Researcher: The target is the ligand binding domain of an AsnC/Lrp-type transcription regulator, and the binder is a nanobody.

The target sequence is: MAQAYVLLKVTPGYERNIVKELKDLPEVEDINELYGEWDIITKASVERIEDLDALLSEKMRKIEGVTLTSTMIVAEYKY

The starting nanobody is: QVQLQESGGGLVQPGGSLRLSCAASGTYDLRYLAGWYRQAPGKERELVASINRYGGTRYAESVEGRFTISRDNVKNTLYLQMNSLKPEDTAMYYCRDYRKNSWGQGTQVTVSS

Where is the site?

Modeller: It follows the target from the end of a helix (K23, D24) through a loop (L25 to V28) into a strand (E29 to I31), and includes M1, Q3, S45 and E47. Numbering is sequential along each chain, with no antibody scheme. Every structure and outcome here is computed, and none is confirmed by experiment. The starting nanobody has no reliable predicted position on the target.

Researcher: Gain, loss or no change from R53K, in the binder's CDR2?

Modeller: No change is predicted. The swap keeps the positive charge, and neither version settles on the target, so the starting design stays.

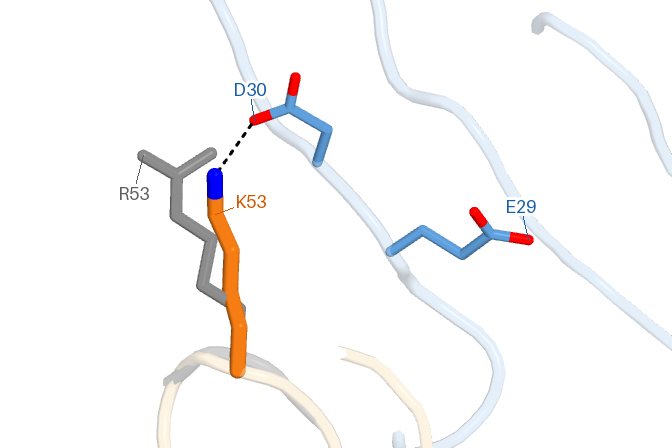
R53K near target E29 and D30, with the old side chain gray, the new one orange and target residues blue. Each close-up shows one of several predicted models, with close polar atoms joined by dashes; some don't hold up in repeat predictions, and the text doesn't count them.

Researcher: Should Y54I, next door, bind worse than the starting design?

Modeller: Yes, it is predicted to be worse. A branched aliphatic side chain replaces an aromatic ring and its hydroxyl, but there are no dependable contacts to explain the loss.

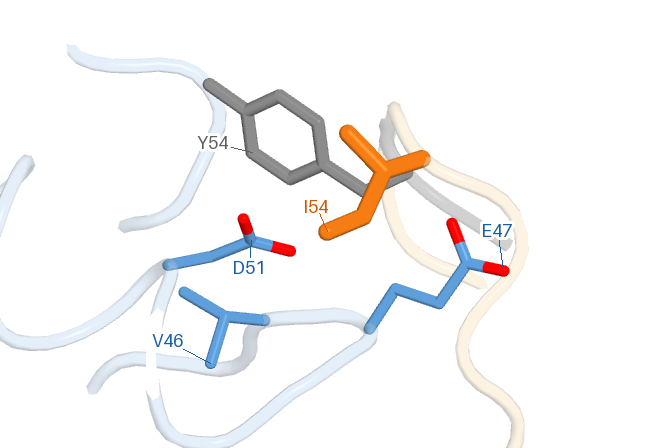
Y54I with target V46, E47 and D51, the old binder laid onto the new pose.

Researcher: Can you tell me whether R58Y, also in CDR2, improves or worsens binding?

Modeller: It improves predicted binding. The nanobody now takes a definite position, with Y58 against the target's P26. Aromatic rings often stack well on proline, which may help anchor it. This becomes the best design so far.

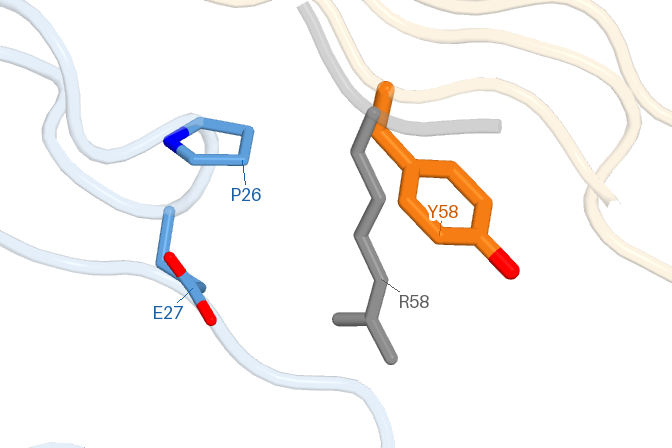
R58Y beside target P26 and E27.

Researcher: Is the interaction likely to be reinforced by R53G/N101Y?

Modeller: No, likely badly undermined. In the best design so far, R53 forms a salt bridge with target D30, and N101 in CDR3 rests on target M1. With both swaps, the placement becomes uncertain. Losing the charge pair is a plausible cause, but the two effects cannot be separated.

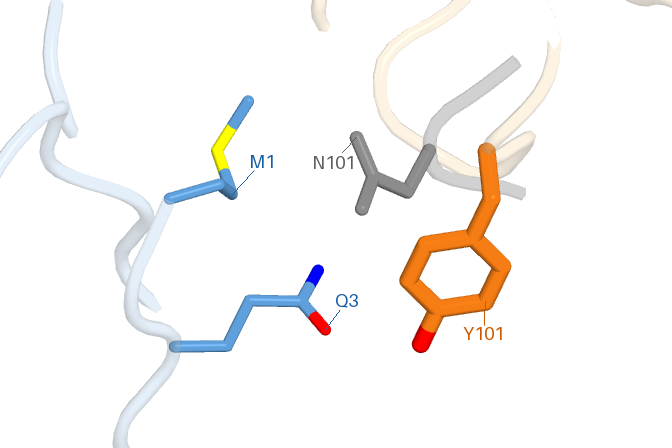
N101Y near target M1 and Q3.

Researcher: Gain, loss or no change from Y98N, in CDR3?

Modeller: No real change in the prediction. Y98 lies against target M1, whereas the smaller asparagine only grazes M1 and S45, and binder N101 loses its own contact with M1. That patch seems to contribute little here. Y98 stays.

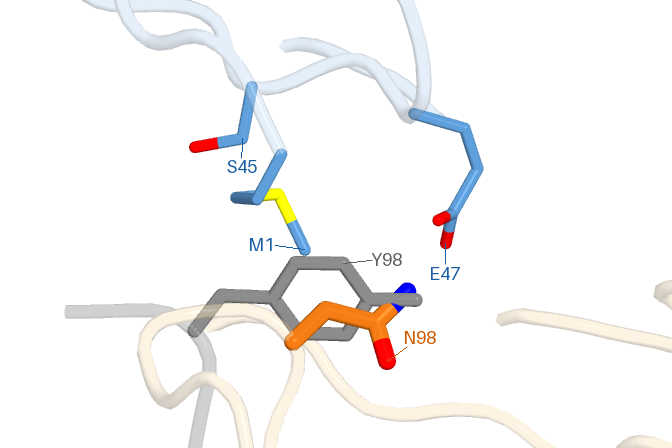
Y98N with target M1, S45 and E47.

Researcher: Should Y28V/L33K, both in CDR1, bind worse than the best design so far?

Modeller: No, it is predicted to bind far better, and both swaps carry forward. Binder position 28 makes no consistent contact either way. L33 leans on target E29, and K33 keeps that contact while hydrogen bonding to the S45 side chain and the backbone of P26 and S45. Binder L47 also meets target E47, although R96 loses its salt bridge to E47 and N101 leaves M1. Lysine's reach and amino tip appear to suit this polar spot, but the gain belongs to the pair.

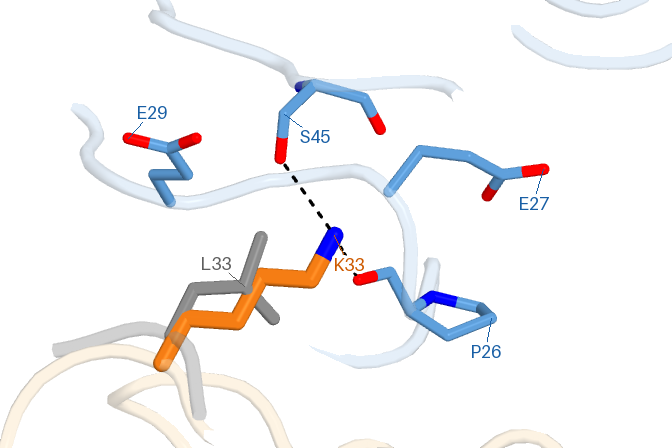
L33K among target P26, E27, E29 and S45.

Researcher: Does Y58R, restoring the original residue, improve or worsen binding?

Modeller: It greatly worsens predicted binding, so Y58 stays. Arginine still lies against target P26, so the contacts alone don't explain the drop. A flat ring may simply cover proline better than a flexible, charged chain does.

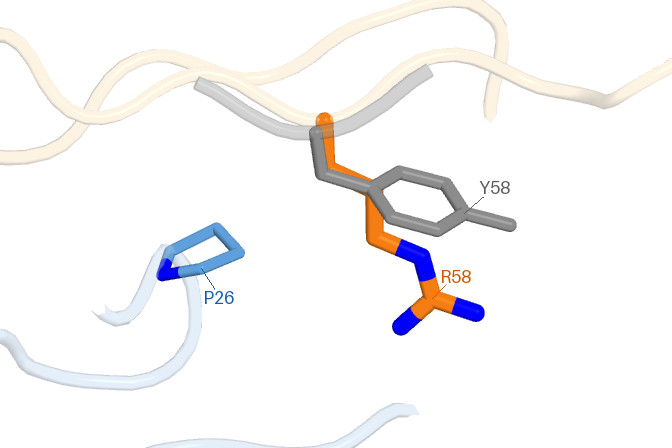
Y58R beside target P26.

Researcher: Is the interaction likely to be reinforced by G56A, in CDR2?

Modeller: Yes, likely reinforced. Glycine only brushes target K23, D24 and P26, while alanine's methyl sits against D24. It may fill a small gap at the helix end, and perhaps stiffens the binder's loop. A56 joins the best design so far.

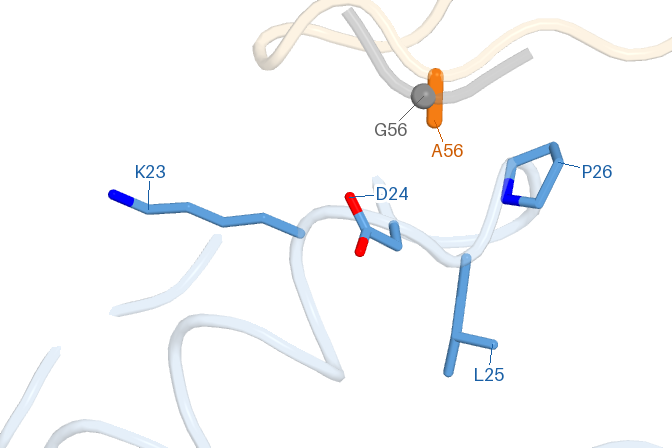
G56A with target K23, D24, L25 and P26.

Researcher: Gain, loss or no change from R53Y?

Modeller: A large predicted loss. The salt bridge to target D30 goes, and tyrosine merely skims E29. The binder's neighboring Y54 also loses its hydrogen bond and close contact with D30. A positive charge at 53 seems to hold this part of CDR2 against the acidic strand, so R53 stays.

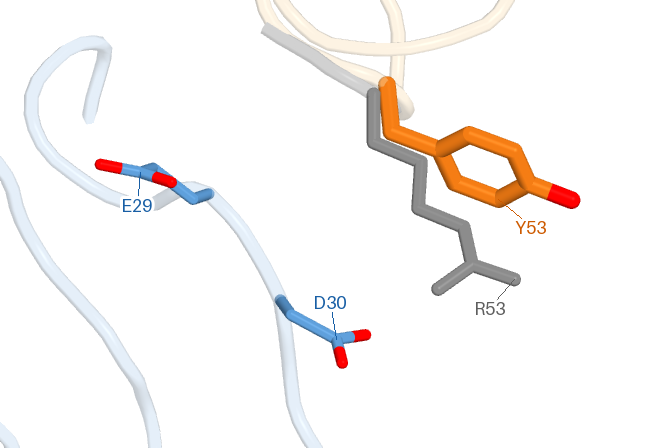
R53Y near target E29 and D30.

Researcher: Should R53K, on this newer background, bind worse than the best design so far?

Modeller: No, it is expected to bind about the same. Lysine keeps the salt bridge with target D30, though binder N52 loses its contact with P26. The charge apparently matters more than which basic residue supplies it. R53 is retained.

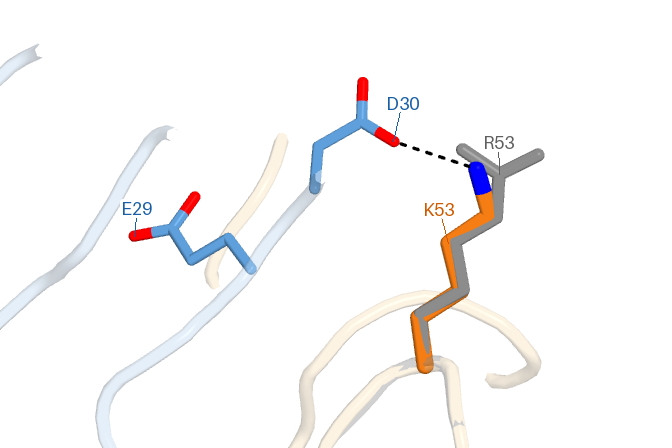
R53K beside target E29 and D30.

Researcher: Can you tell me whether N52I, in CDR2, improves or worsens binding?

Modeller: It sharply worsens predicted binding. N52 hydrogen bonds to the backbone of target K23, L25 and V28 and nestles against P26. Isoleucine is similar in size but its side chain cannot make those bonds, which probably explains why the nanobody no longer docks reliably. N52 stays.

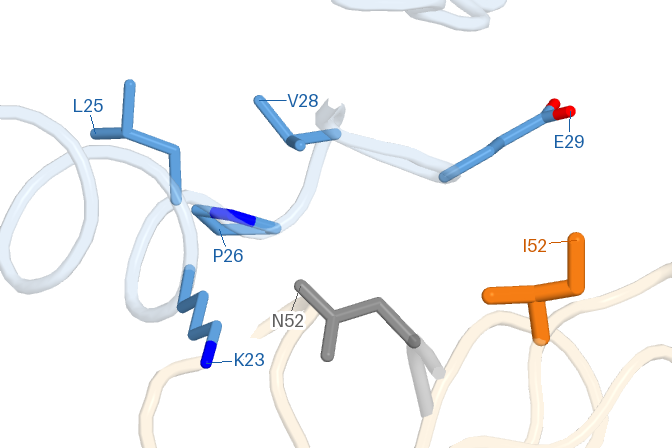
N52I with target K23, L25, P26, V28 and E29.

Researcher: Is the interaction likely to be reinforced by N52W/N101L?

Modeller: No, likely severely undermined, and again the placement is uncertain. N101 hardly reaches target M1, whereas N52 grips the loop's backbone. A bulky tryptophan is unlikely to reproduce that grip, so position 52 is the likelier cause, though N101L may contribute. Neither is kept.

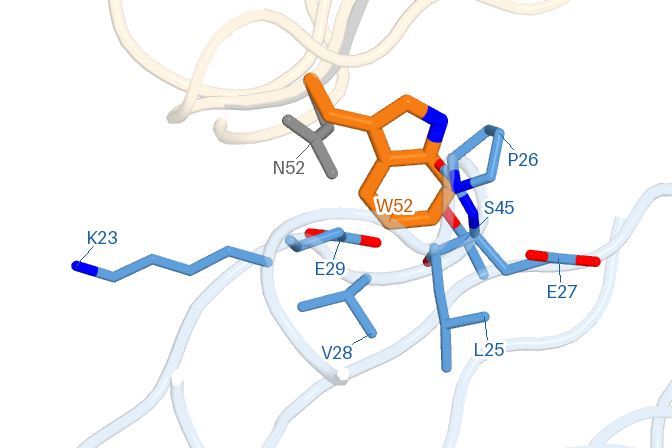
N52W with target K23, L25 to E29 and S45, the variant laid onto the earlier design's pose.

Researcher: Gain, loss or no change from Y54R?

Modeller: A large predicted loss, with no trustworthy pose left. Y54 lies against target K23, D30 and I31, and hydrogen bonds to D30 and the I31 backbone. Arginine can donate hydrogen bonds too, but it lacks the ring and could bring positive charge close to K23. Y54 stays.

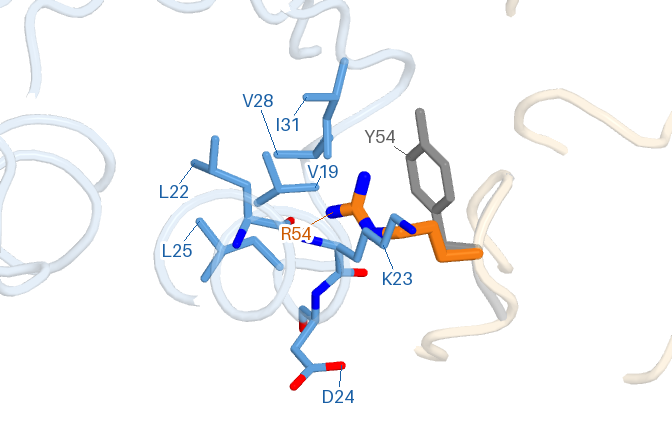
Y54R with target V19, L22 to L25, V28 and I31, the variant laid onto the earlier design's pose.

Researcher: Should T57Y/Y98V bind worse than the best design so far?

Modeller: Yes, it is predicted to be worse, so both are dropped. Position 57 in CDR2 only grazes target P26 with either side chain, and V98 still meets M1 as tyrosine does. These contacts explain neither the loss nor which swap causes it.

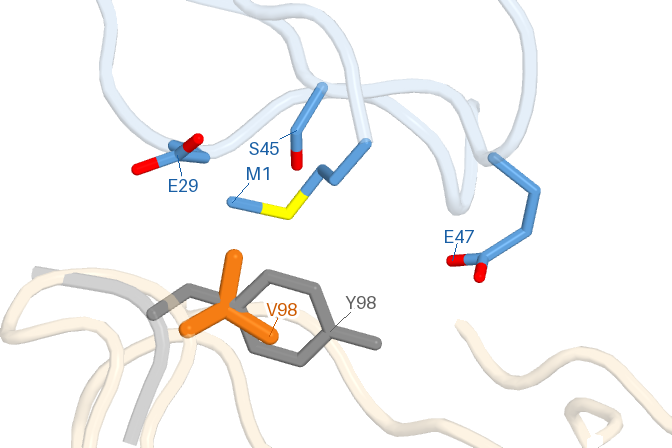
Y98V with target M1, E29, S45 and E47.

Researcher: Does Y54A/A56V improve or worsen binding?

Modeller: It worsens predicted binding a great deal, and the nanobody loses its defined position. Alanine at 54 removes the ring and hydroxyl that engage target K23, D30 and I31, while valine at 56 may be too large beside D24. Either could be responsible, and neither is kept.

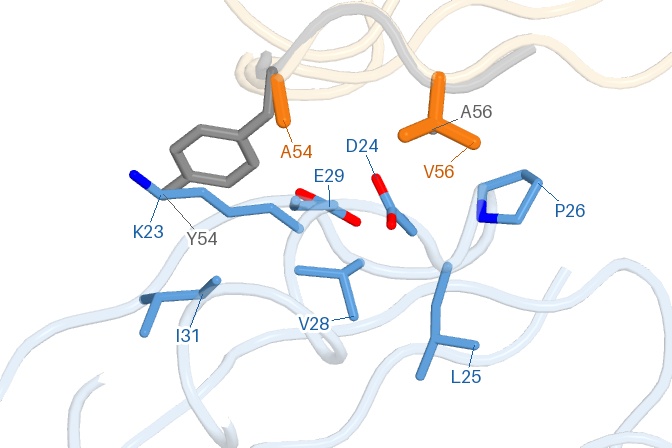
Y54A/A56V with target K23 to P26, V28, E29 and I31, the variant laid onto the earlier design's pose.

Researcher: Is the interaction likely to be reinforced by K33R?

Modeller: No, likely undermined. Arginine keeps the backbone bonds to target P26 and S45, and adds a salt bridge with E29, a bond to the E27 backbone and contact with E27. However, it loses the bond to the S45 side chain. Lysine's compact tip may fit better, and extra contacts don't guarantee a better prediction. K33 stays.

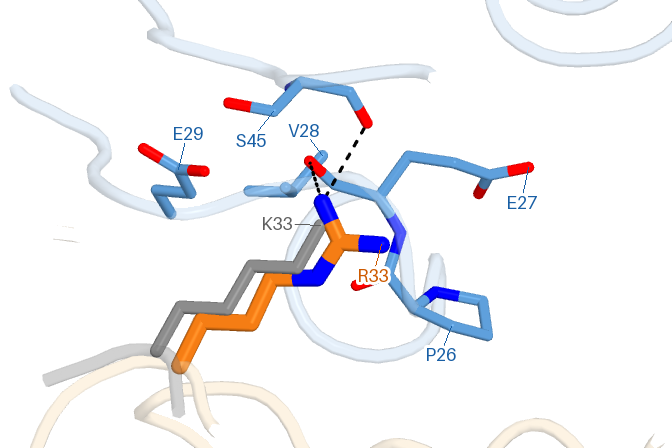
K33R among target P26 to E29 and S45.

Researcher: Gain, loss or no change from Y54H/Y98W?

Modeller: A large predicted loss. H54 still touches target K23 but gives up tyrosine's contacts and hydrogen bonds with D30 and I31. W98 trades M1 for E29 and a hydrogen bond to S45, while binder K33 loses its bond to the P26 backbone. Histidine may be too short and tryptophan may disturb K33, but the blame can't be divided. Both tyrosines stay.

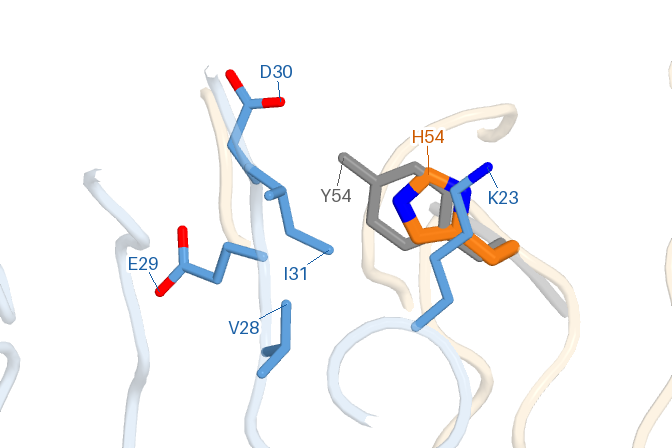
Y54H with target K23 and V28 to I31.

Researcher: Should K33F bind worse than the best design so far?

Modeller: Yes, worse by prediction. Phenylalanine rests against target E27 and E29 but cannot make lysine's hydrogen bonds to P26 and S45, and binder Y54 loses its bond to D30. Nonpolar bulk seems a poor substitute among these acidic residues, so K33 remains.

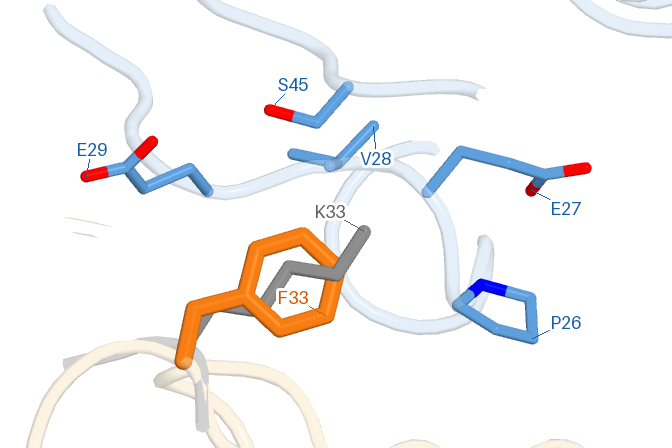
K33F among target P26 to E29 and S45.

Researcher: Can you tell me whether Y58F improves or worsens binding?

Modeller: Neither, as it looks neutral in the prediction. Phenylalanine covers target P26 as tyrosine does, which suggests the ring matters and the hydroxyl is dispensable. Y58 is retained.

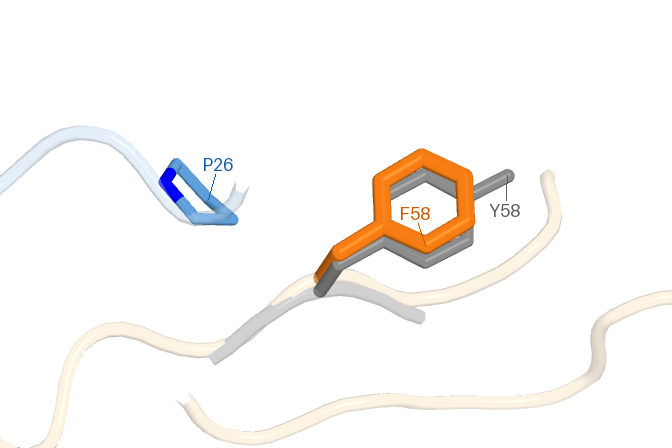
Y58F beside target P26.

Researcher: Which design is best overall?

Modeller: The one carrying Y28V/L33K/G56A/R58Y. It is predicted to bind far better than the starting nanobody, with a confidently modelled interface.

Its sequence is: QVQLQESGGGLVQPGGSLRLSCAASGTVDLRYKAGWYRQAPGKERELVASINRYGATYYAESVEGRFTISRDNVKNTLYLQMNSLKPEDTAMYYCRDYRKNSWGQGTQVTVSS

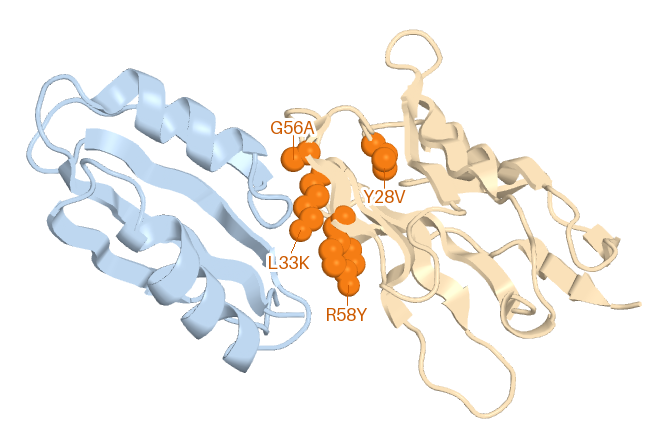
The whole final complex, with the target pale blue, the binder pale orange and side chains that differ from the start as orange spheres.

Researcher: So what does this target want from a binder?

Modeller: The predictions favor a CDR2 fitted closely to the target's K23 to I31 stretch. That means asparagine at binder position 52 to bond with the exposed backbone, arginine or lysine at 53 to pair with D30, and tyrosine at 54 to span K23, D30 and I31. They also favor a small alanine at 56 against D24 and an aromatic ring at 58 over P26. In CDR1, lysine at 33 links P26 and S45 while resting on E29.

Binder R96 and Y98 meet target M1, and framework Y37 and L47 meet target E47, with Y37 hydrogen bonding to it, but there is less evidence that these contacts matter. The predictions argue against hydrophobic residues at 52, losing the charge at 53, replacing the tyrosine at 54, arginine at 58, and bulkier side chains at 33, even one that adds a salt bridge.